The target is a bacterial barstar (barnase inhibitor) domain-containing protein: MNKLSYEIDGSRFSTLEGFFEEISSVLIPGADWGKNLDAFNDILRGGFGTPERGYVLKWKSSALSRDRLGYPETVRQLERRLQYCHPSNRTYVSEDLAKAKNCIGPTVFDWLIEIISVHYAGGEESEDGIELVLE

The starting binder is a nanobody, numbered sequentially along its chain: EVQLVESGGGVVQPGRSLRLSCAASGFTLRLYPMHWVRQAPGKGLEWIGNINFFRETEYNPSLKSLVTISRDDSTNTLYLQMNSLRAEDTAIYYCARLRSKGDLTGPGYWGKGTLVTVSS

Predicted starting complex, target first:
């Protein structure tokens, strides 16, 4: 039996917040969730009503998402984090920000791919059965 | 294999500060929401707080002003800073990779804990 398939469209968002809105509308329409990493991982594990045995996530226009969620968006996210983070984390965030400003290290797009990959075949939570298709 | 090893516990005087460490191996720490939990003598487990990929932190409201959680990605280490320690902070402190803060009995990986005794 083929897994259920969900399709998100990279042309419909240009920020991390927009990505979470697209996930909300496509994977868990009508659900009230915190739109944070913990809740996103729960969705990937079958929380909020997604299939617990996994599904295919098709990411349309993923090359566009890679551009839109690139270093400028990464800098924006880290600057916001730096503004609100507890002093004990400020140095760590500042180091990440400095790298992103120099186009070094991972982008928001890379973060999302890495997070989703935990739940793939071969990932640490592979029983979640996620398959990501970049189109 | 996933391992979590807490350290930095011991006997401290009331009013002092203490930083606990949690060394993680077998997984990339930043990819998982990580939690600190404690258990005082004769009590149940008490959630302290968490930190996620984006270094966003959330704390038990009763402890919010007294604790902070941070993470060093270069050493794959989680920290708990505790300030203005009181006798009631005596507990075994655990770091954990949990599915959610509301399910301390659910699936997760735990360290063995480190004992903090606050005593004059």
């Amino acid at each position: 039996m083929n897994k259920l398939s969900y399709e998100i469209d990279g042309s419909r968002f240009s920020t991390l917040e927009g990505f979470f809105e697209e996930i909300s509308s496509v994977l868990i329409p009508g659900a009230d969730w915190g739109k944070n990493l913990d809740a996103f991982n729960d969705i990937l594990r079958g929380g909020f009503g997604t299939p617990e045995r996994g599904y295919v996530l098709k990411w349309k226009s993923s090359a566009l998402s890679r551009d839109r969620l690139g270093y400028p968006e990464t800098v924006r996210q880290l600057e916001r984090r730096l503004q609100y983070c507890h002093p004990s984390n400020r140095t760590y965030v500042s180091e990440d920000l400095a790298k992103a400003k120099n186009c070094i290290g991972p982008t928001v797009f890379d973060w999302l791919i890495e997070i989703i990959s935990v739940h793939y075949a071969g990932g640490e939570e592979s029983e979640d059965g996620i398959e990501l298709v970049l189109e | 294999e996933v391992q979590l090893v807490e350290s930095g516990g011991g006997v401290v005087q009331p009013g002092r500060s203490l930083r606990l460490s949690c060394a993680a191996s077998g997984f990339t720490l930043r990819l998982y929401p990580m939690h600190w939990v404690r258990q005082a003598p004769g009590k149940g487990l008490e959630w302290i707080g968490n930190i996620n990929f984006f270094r966003e932190t959330e704390y038990n409201p009763s402890l919010k002003s007294l604790v902070t959680i941070s993470r060093d990605d270069s050493t794959n280490t989680l920290y708990l800073q505790m300030n203005s320690l009181r006798a009631e902070d005596t507990a075994i402190y655990y770091c954990a990779r949990l599915r959610s803060k509301g399910d301390l009995t659910g699936p997760g990986y735990w360290g063995k804990g480190t004992l903090v005794t606050v005593s004059s």

Every structure and binding outcome here comes from computational prediction, not measurement.

Round one makes the replacements Arg30His + Ile51Ser + Glu56Trp in the binder. Arg30 and Glu56 start out in salt bridges with the target's Glu114 and Arg81, respectively, while Ile51 grazes its Asn89. The variant is predicted to bind more weakly than the start. It has no reliable docked position, possibly because both charge pairs are removed.

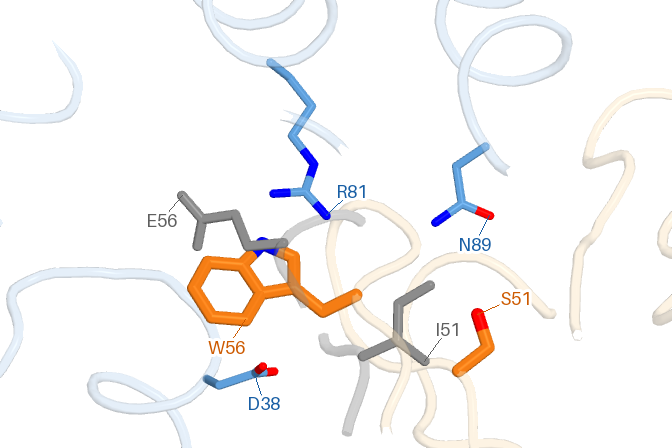
Glu56Trp + Ile51Ser, with old side chains gray, new ones orange, and target Asp38, Arg81 and Asn89 blue. Only one of the repeated predictions is pictured each time, with dashes for its possible hydrogen bonds; the text counts only contacts that most of the models share.

Round two tries Asn52Asp + Glu56Asp + Arg99Pro. On the target, Leu37 meets the old asparagine, Arg81 the glutamate, and Arg45 the like-charged arginine. Computed binding is about unchanged, and we keep the start. Binder Asp56 only brushes target Arg81, which now rests against binder Phe54, and the proline skims target Asp42 and Arg45. Reduced repulsion may offset the lost salt bridge.

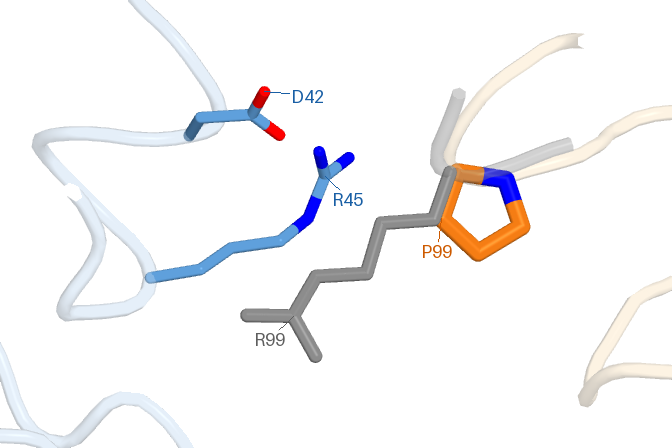
Arg99Pro beside target Asp42 and Arg45.

Next comes Phe53Ser + Glu56Val + Thr57Ile. Phe53 lies against target Leu37, Trp111 and Ile115, Glu56 pairs with target Arg81, and Thr57 just reaches target Asn89. The variant scores below the start. Its placement is uncertain, plausibly because serine cannot cover that hydrophobic patch and valine offers no charge.

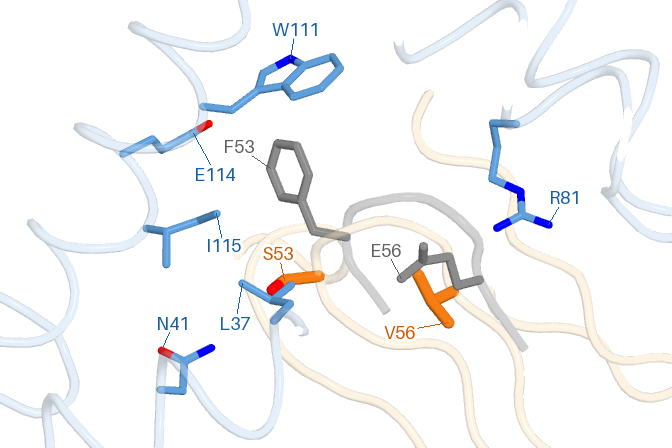
Phe53Ser + Glu56Val overlaid on the earlier pose, with target Leu37, Arg81, Trp111 and Ile115.

Round four is Arg55His + Arg97Glu + Arg99His. The first two arginines form salt bridges with target Asp96 and Glu124, and the third leans on target Arg45. Computed binding goes down, and no convincing complex emerges. Removing positive charge opposite acidic residues is a likely cause.

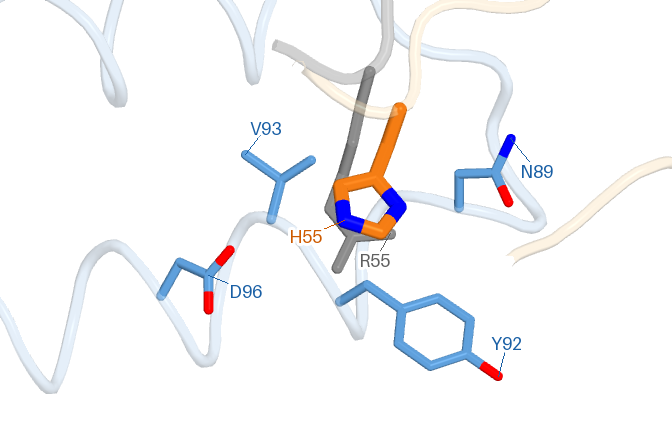
Arg55His with target Asn89, Tyr92, Val93 and Asp96.

In round five, Thr28Arg + Arg30Tyr + Glu56Tyr changes a threonine at the edge of target Glu124, along with the partners of target Glu114 and Arg81. It is predicted to bind worse than the start. The docking is unresolved, and as in round one, losing two salt bridges may be responsible.

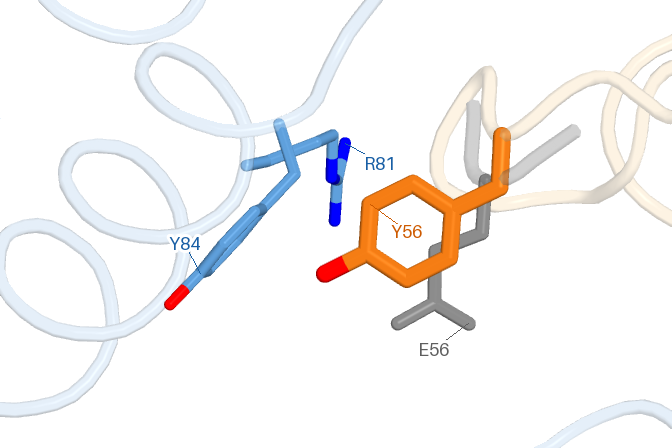
Glu56Tyr near target Arg81 and Tyr84.

Round six brings Gly26Asn + Glu56Tyr + Arg99Tyr, where the old residues respectively graze the target's Glu124, pair with its Arg81 and rest on its Arg45. This scores below the start. Without a dependable structure, we can only suspect that bulky neutral rings suit these charged surroundings poorly.

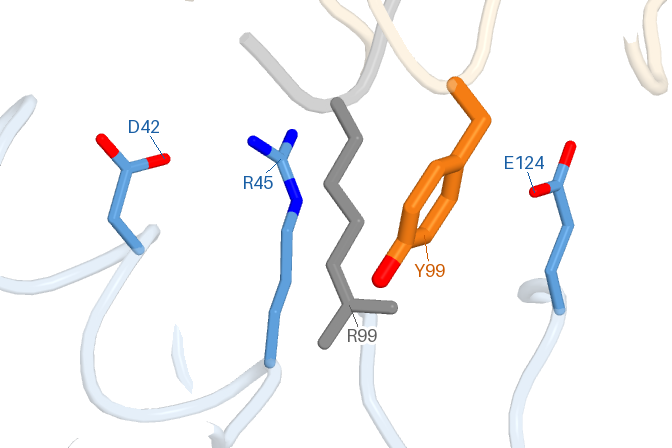
Arg99Tyr with target Asp42, Arg45 and Glu124.

Round seven, Arg30Ser + Glu56Asp + Arg99Pro, alters the residues facing target Glu114, Arg81 and Arg45. Computed binding goes down, with no clear docking. The latter two replacements were tolerated in round two, so suspicion falls on losing binder Arg30, although that round also included Asn52Asp.

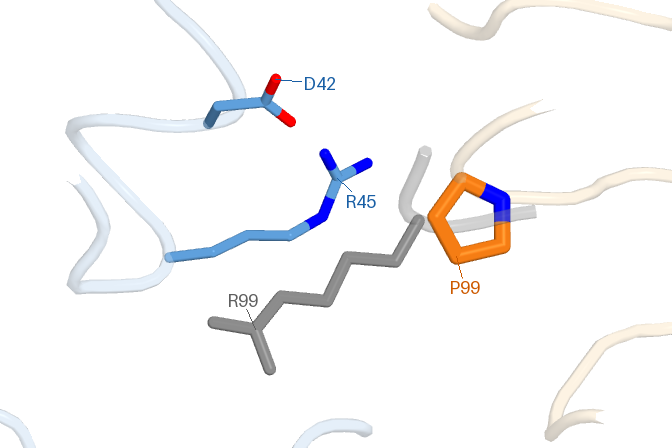
Arg99Pro shown against target Asp42 and Arg45.

Still working from the start, round eight makes Phe53Arg + Phe54Arg + Thr57Phe. Both original phenylalanines press on target Leu37 and Trp111, while the threonine brushes target Asn89. The variant is predicted to bind more weakly. It finds no trustworthy position, perhaps because two adjacent charges are costly to bury against a hydrophobic surface.

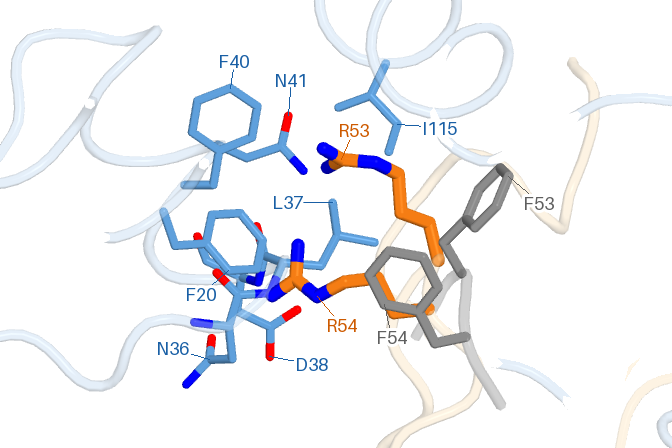
Phe53Arg + Phe54Arg overlaid on the earlier pose, near target Leu37, Asp38, Phe40 and Ile115.

Round nine changes the binder's first loop, CDR1, with Gly26Lys + Phe27Leu + Tyr32His. Gly26 and Phe27 scarcely reach target Glu124, whereas Tyr32 hydrogen-bonds to it and lies against target Val118. This variant is predicted to bind far more tightly and becomes the best design so far.

Binder His32 hydrogen-bonds to both Glu124 and Glu125 of the target, and binder Thr28 gains hydrogen bonds to that same Glu124. Binder Phe54 also picks up target Arg81. The new lysine and leucine make little or no contact. The smaller histidine may let CDR1 fit the acidic target loop more closely, but its effect is not isolated, and all three replacements carry forward.

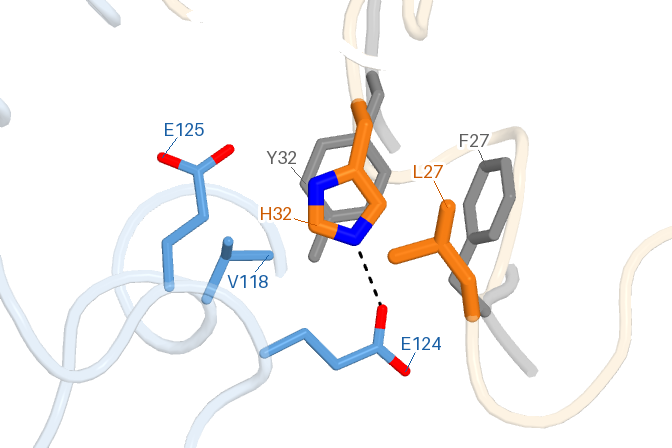
Tyr32His + Phe27Leu with target Val118, Glu124 and Glu125.

Round ten applies Leu27Phe + Arg30Ser + Arg99Pro. Leu27 skims target Glu124, and Arg30 pairs with target Glu114. In this design, Arg99 forms salt bridges with target Glu125, Glu127 and Asp128. The variant scores far below the best design so far and cannot be placed reliably. Serine and proline can supply none of those charge pairs, which probably explains the drop.

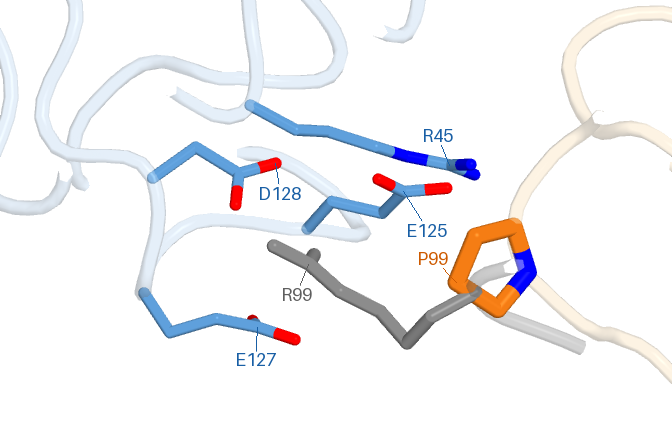
Arg99Pro overlaid on the earlier pose, with target Arg45, Glu125, Glu127 and Asp128.

Round eleven is Phe54Glu + Thr57Gln + Arg99Trp. Phe54 covers the target's hydrophobic patch, Thr57 lightly touches its His86 and Asn89, and Arg99 engages its acidic cluster. Computed binding goes down. Binder Glu54 gains a salt bridge with target Arg81 but no longer covers target Leu16, Trp111 or Ile115. Binder Trp99 rests on target Arg45 and Glu125. The new charge pair apparently cannot repay the lost packing and salt bridges.

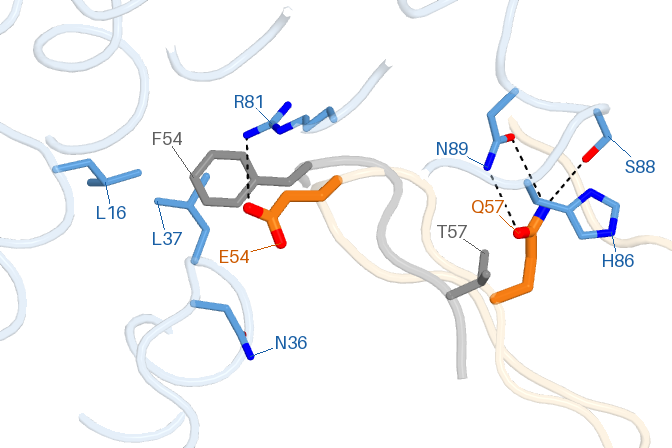
Phe54Glu + Thr57Gln near target Leu37, Arg81, His86 and Asn89.

Round twelve tries Phe53Lys + Glu56Asp + Gly102Asp. Phe53 sits on target Leu37, Trp111 and Ile115, Glu56 by now only grazes target Leu37, and Gly102 has no lasting contact. The variant is predicted to bind better, making it the best design so far.

Binder Lys53 pairs with target Glu114 while still lying against target Ile115. Lysine, with its hydrocarbon stem and charged tip, seems suited to this border between hydrophobic and acidic surfaces. Binder Asp56 restores the salt bridge to target Arg81, while binder Asp102 finds no consistent partner. We keep all three replacements without knowing each one's share.

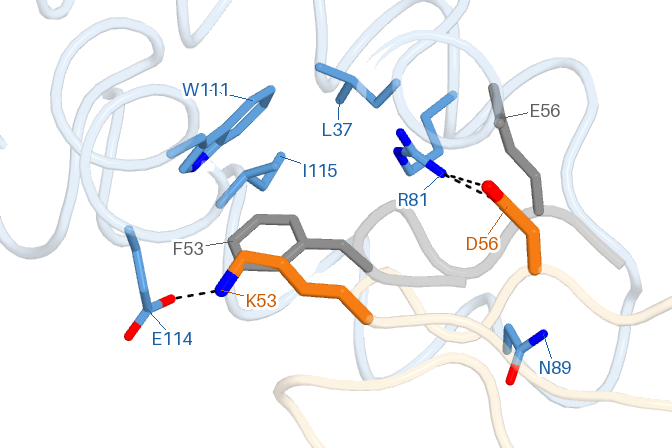
Phe53Lys + Glu56Asp with target Leu37, Arg81, Glu114 and Ile115.

Round thirteen makes Arg30Lys + Leu98Glu + Arg99Glu. Arg30 pairs with target Glu114, Leu98 brushes target Arg45, and Arg99 bridges to target Glu125 and Asp128. Computed binding goes down sharply, and no credible complex forms. Placing glutamates near the acidic cluster likely turns attraction into repulsion, and the milder lysine replacement cannot be judged separately.

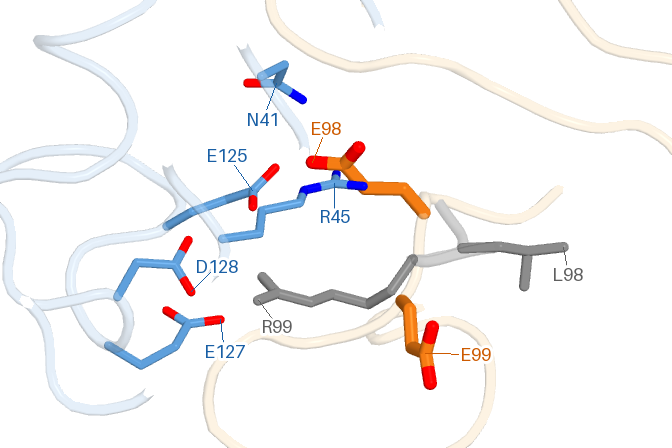
Arg99Glu + Leu98Glu overlaid on the earlier pose, with target Arg45, Glu125, Glu127 and Asp128.

Round fourteen returns three positions to their starting residues with Leu27Phe + Lys53Phe + Asp56Glu. The leucine grazes target Glu124, while the lysine and aspartate pair with target Glu114 and Arg81. This scores below the best design so far. Binder Phe53 regains the hydrophobic patch, but both salt bridges disappear, suggesting that together they are worth more here than the ring's packing.

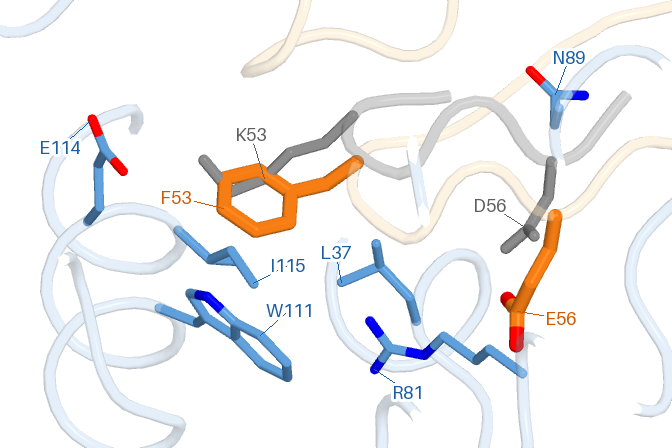
Lys53Phe + Asp56Glu with target Leu37, Arg81, Trp111 and Glu114.

Round fifteen is Phe54Glu + Arg55Leu + Arg97His. Phe54 covers the hydrophobic patch, Arg55 lies along target Asn89 and Tyr92, and Arg97 pairs with target Glu127. The variant is predicted to bind far worse. Binder Glu54 lacks the contacts with target Trp111 and Ile115, the leucine meets target Asn89 and Val93, and the histidine offers only a hydrogen bond to target Glu125. Binder Lys53 and Asp56 lose their salt bridges too, so the disruption seems to spread to neighbors.

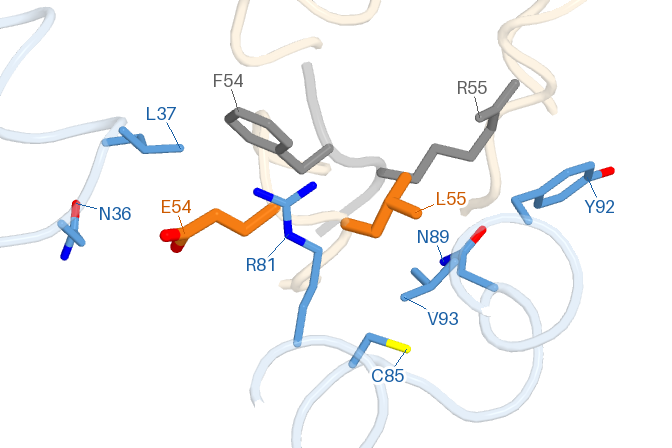
Phe54Glu + Arg55Leu with target Leu37, Arg81, Asn89 and Val93.

The best design overall comes from round twelve and carries Gly26Lys + Phe27Leu + Tyr32His + Phe53Lys + Glu56Asp + Gly102Asp. It is predicted to bind far more tightly than the start, with moderate confidence in the modelled interface. Its sequence is: EVQLVESGGGVVQPGRSLRLSCAASKLTLRLHPMHWVRQAPGKGLEWIGNINKFRDTEYNPSLKSLVTISRDDSTNTLYLQMNSLRAEDTAIYYCARLRSKDDLTGPGYWGKGTLVTVSS

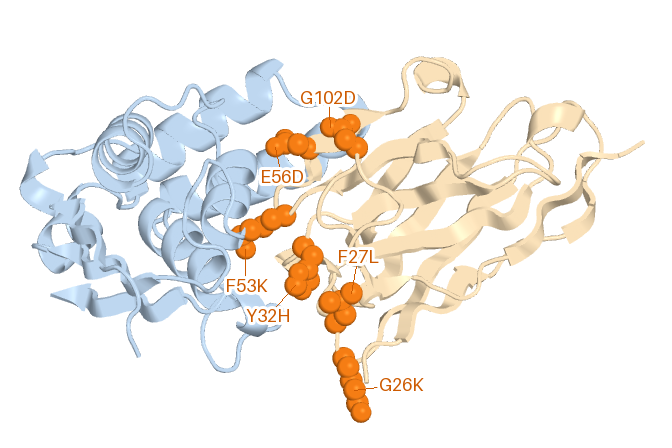
The final complex, with the target pale blue, the binder pale orange, and side chains that differ from the start as orange spheres.

So what does this target want? The predictions favor hydrogen bonding and positive charge along its acidic stretch from Glu124 to Asp128, supplied by binder Thr28, His32, Arg97 and Arg99. They favor a large hydrophobic side chain, binder Phe54, over target Leu37, Trp111 and Ile115. Around that patch they favor matched charges, with binder Arg30 and Lys53 facing target Glu114 and binder Asp56 facing target Arg81.

Because the replacements always come in groups, these preferences are inferences. With that caution, the predictions argue against putting a charge at binder position 54, removing the acid at 56, or giving up the arginines at 30, 97 and 99 once they have acidic partners.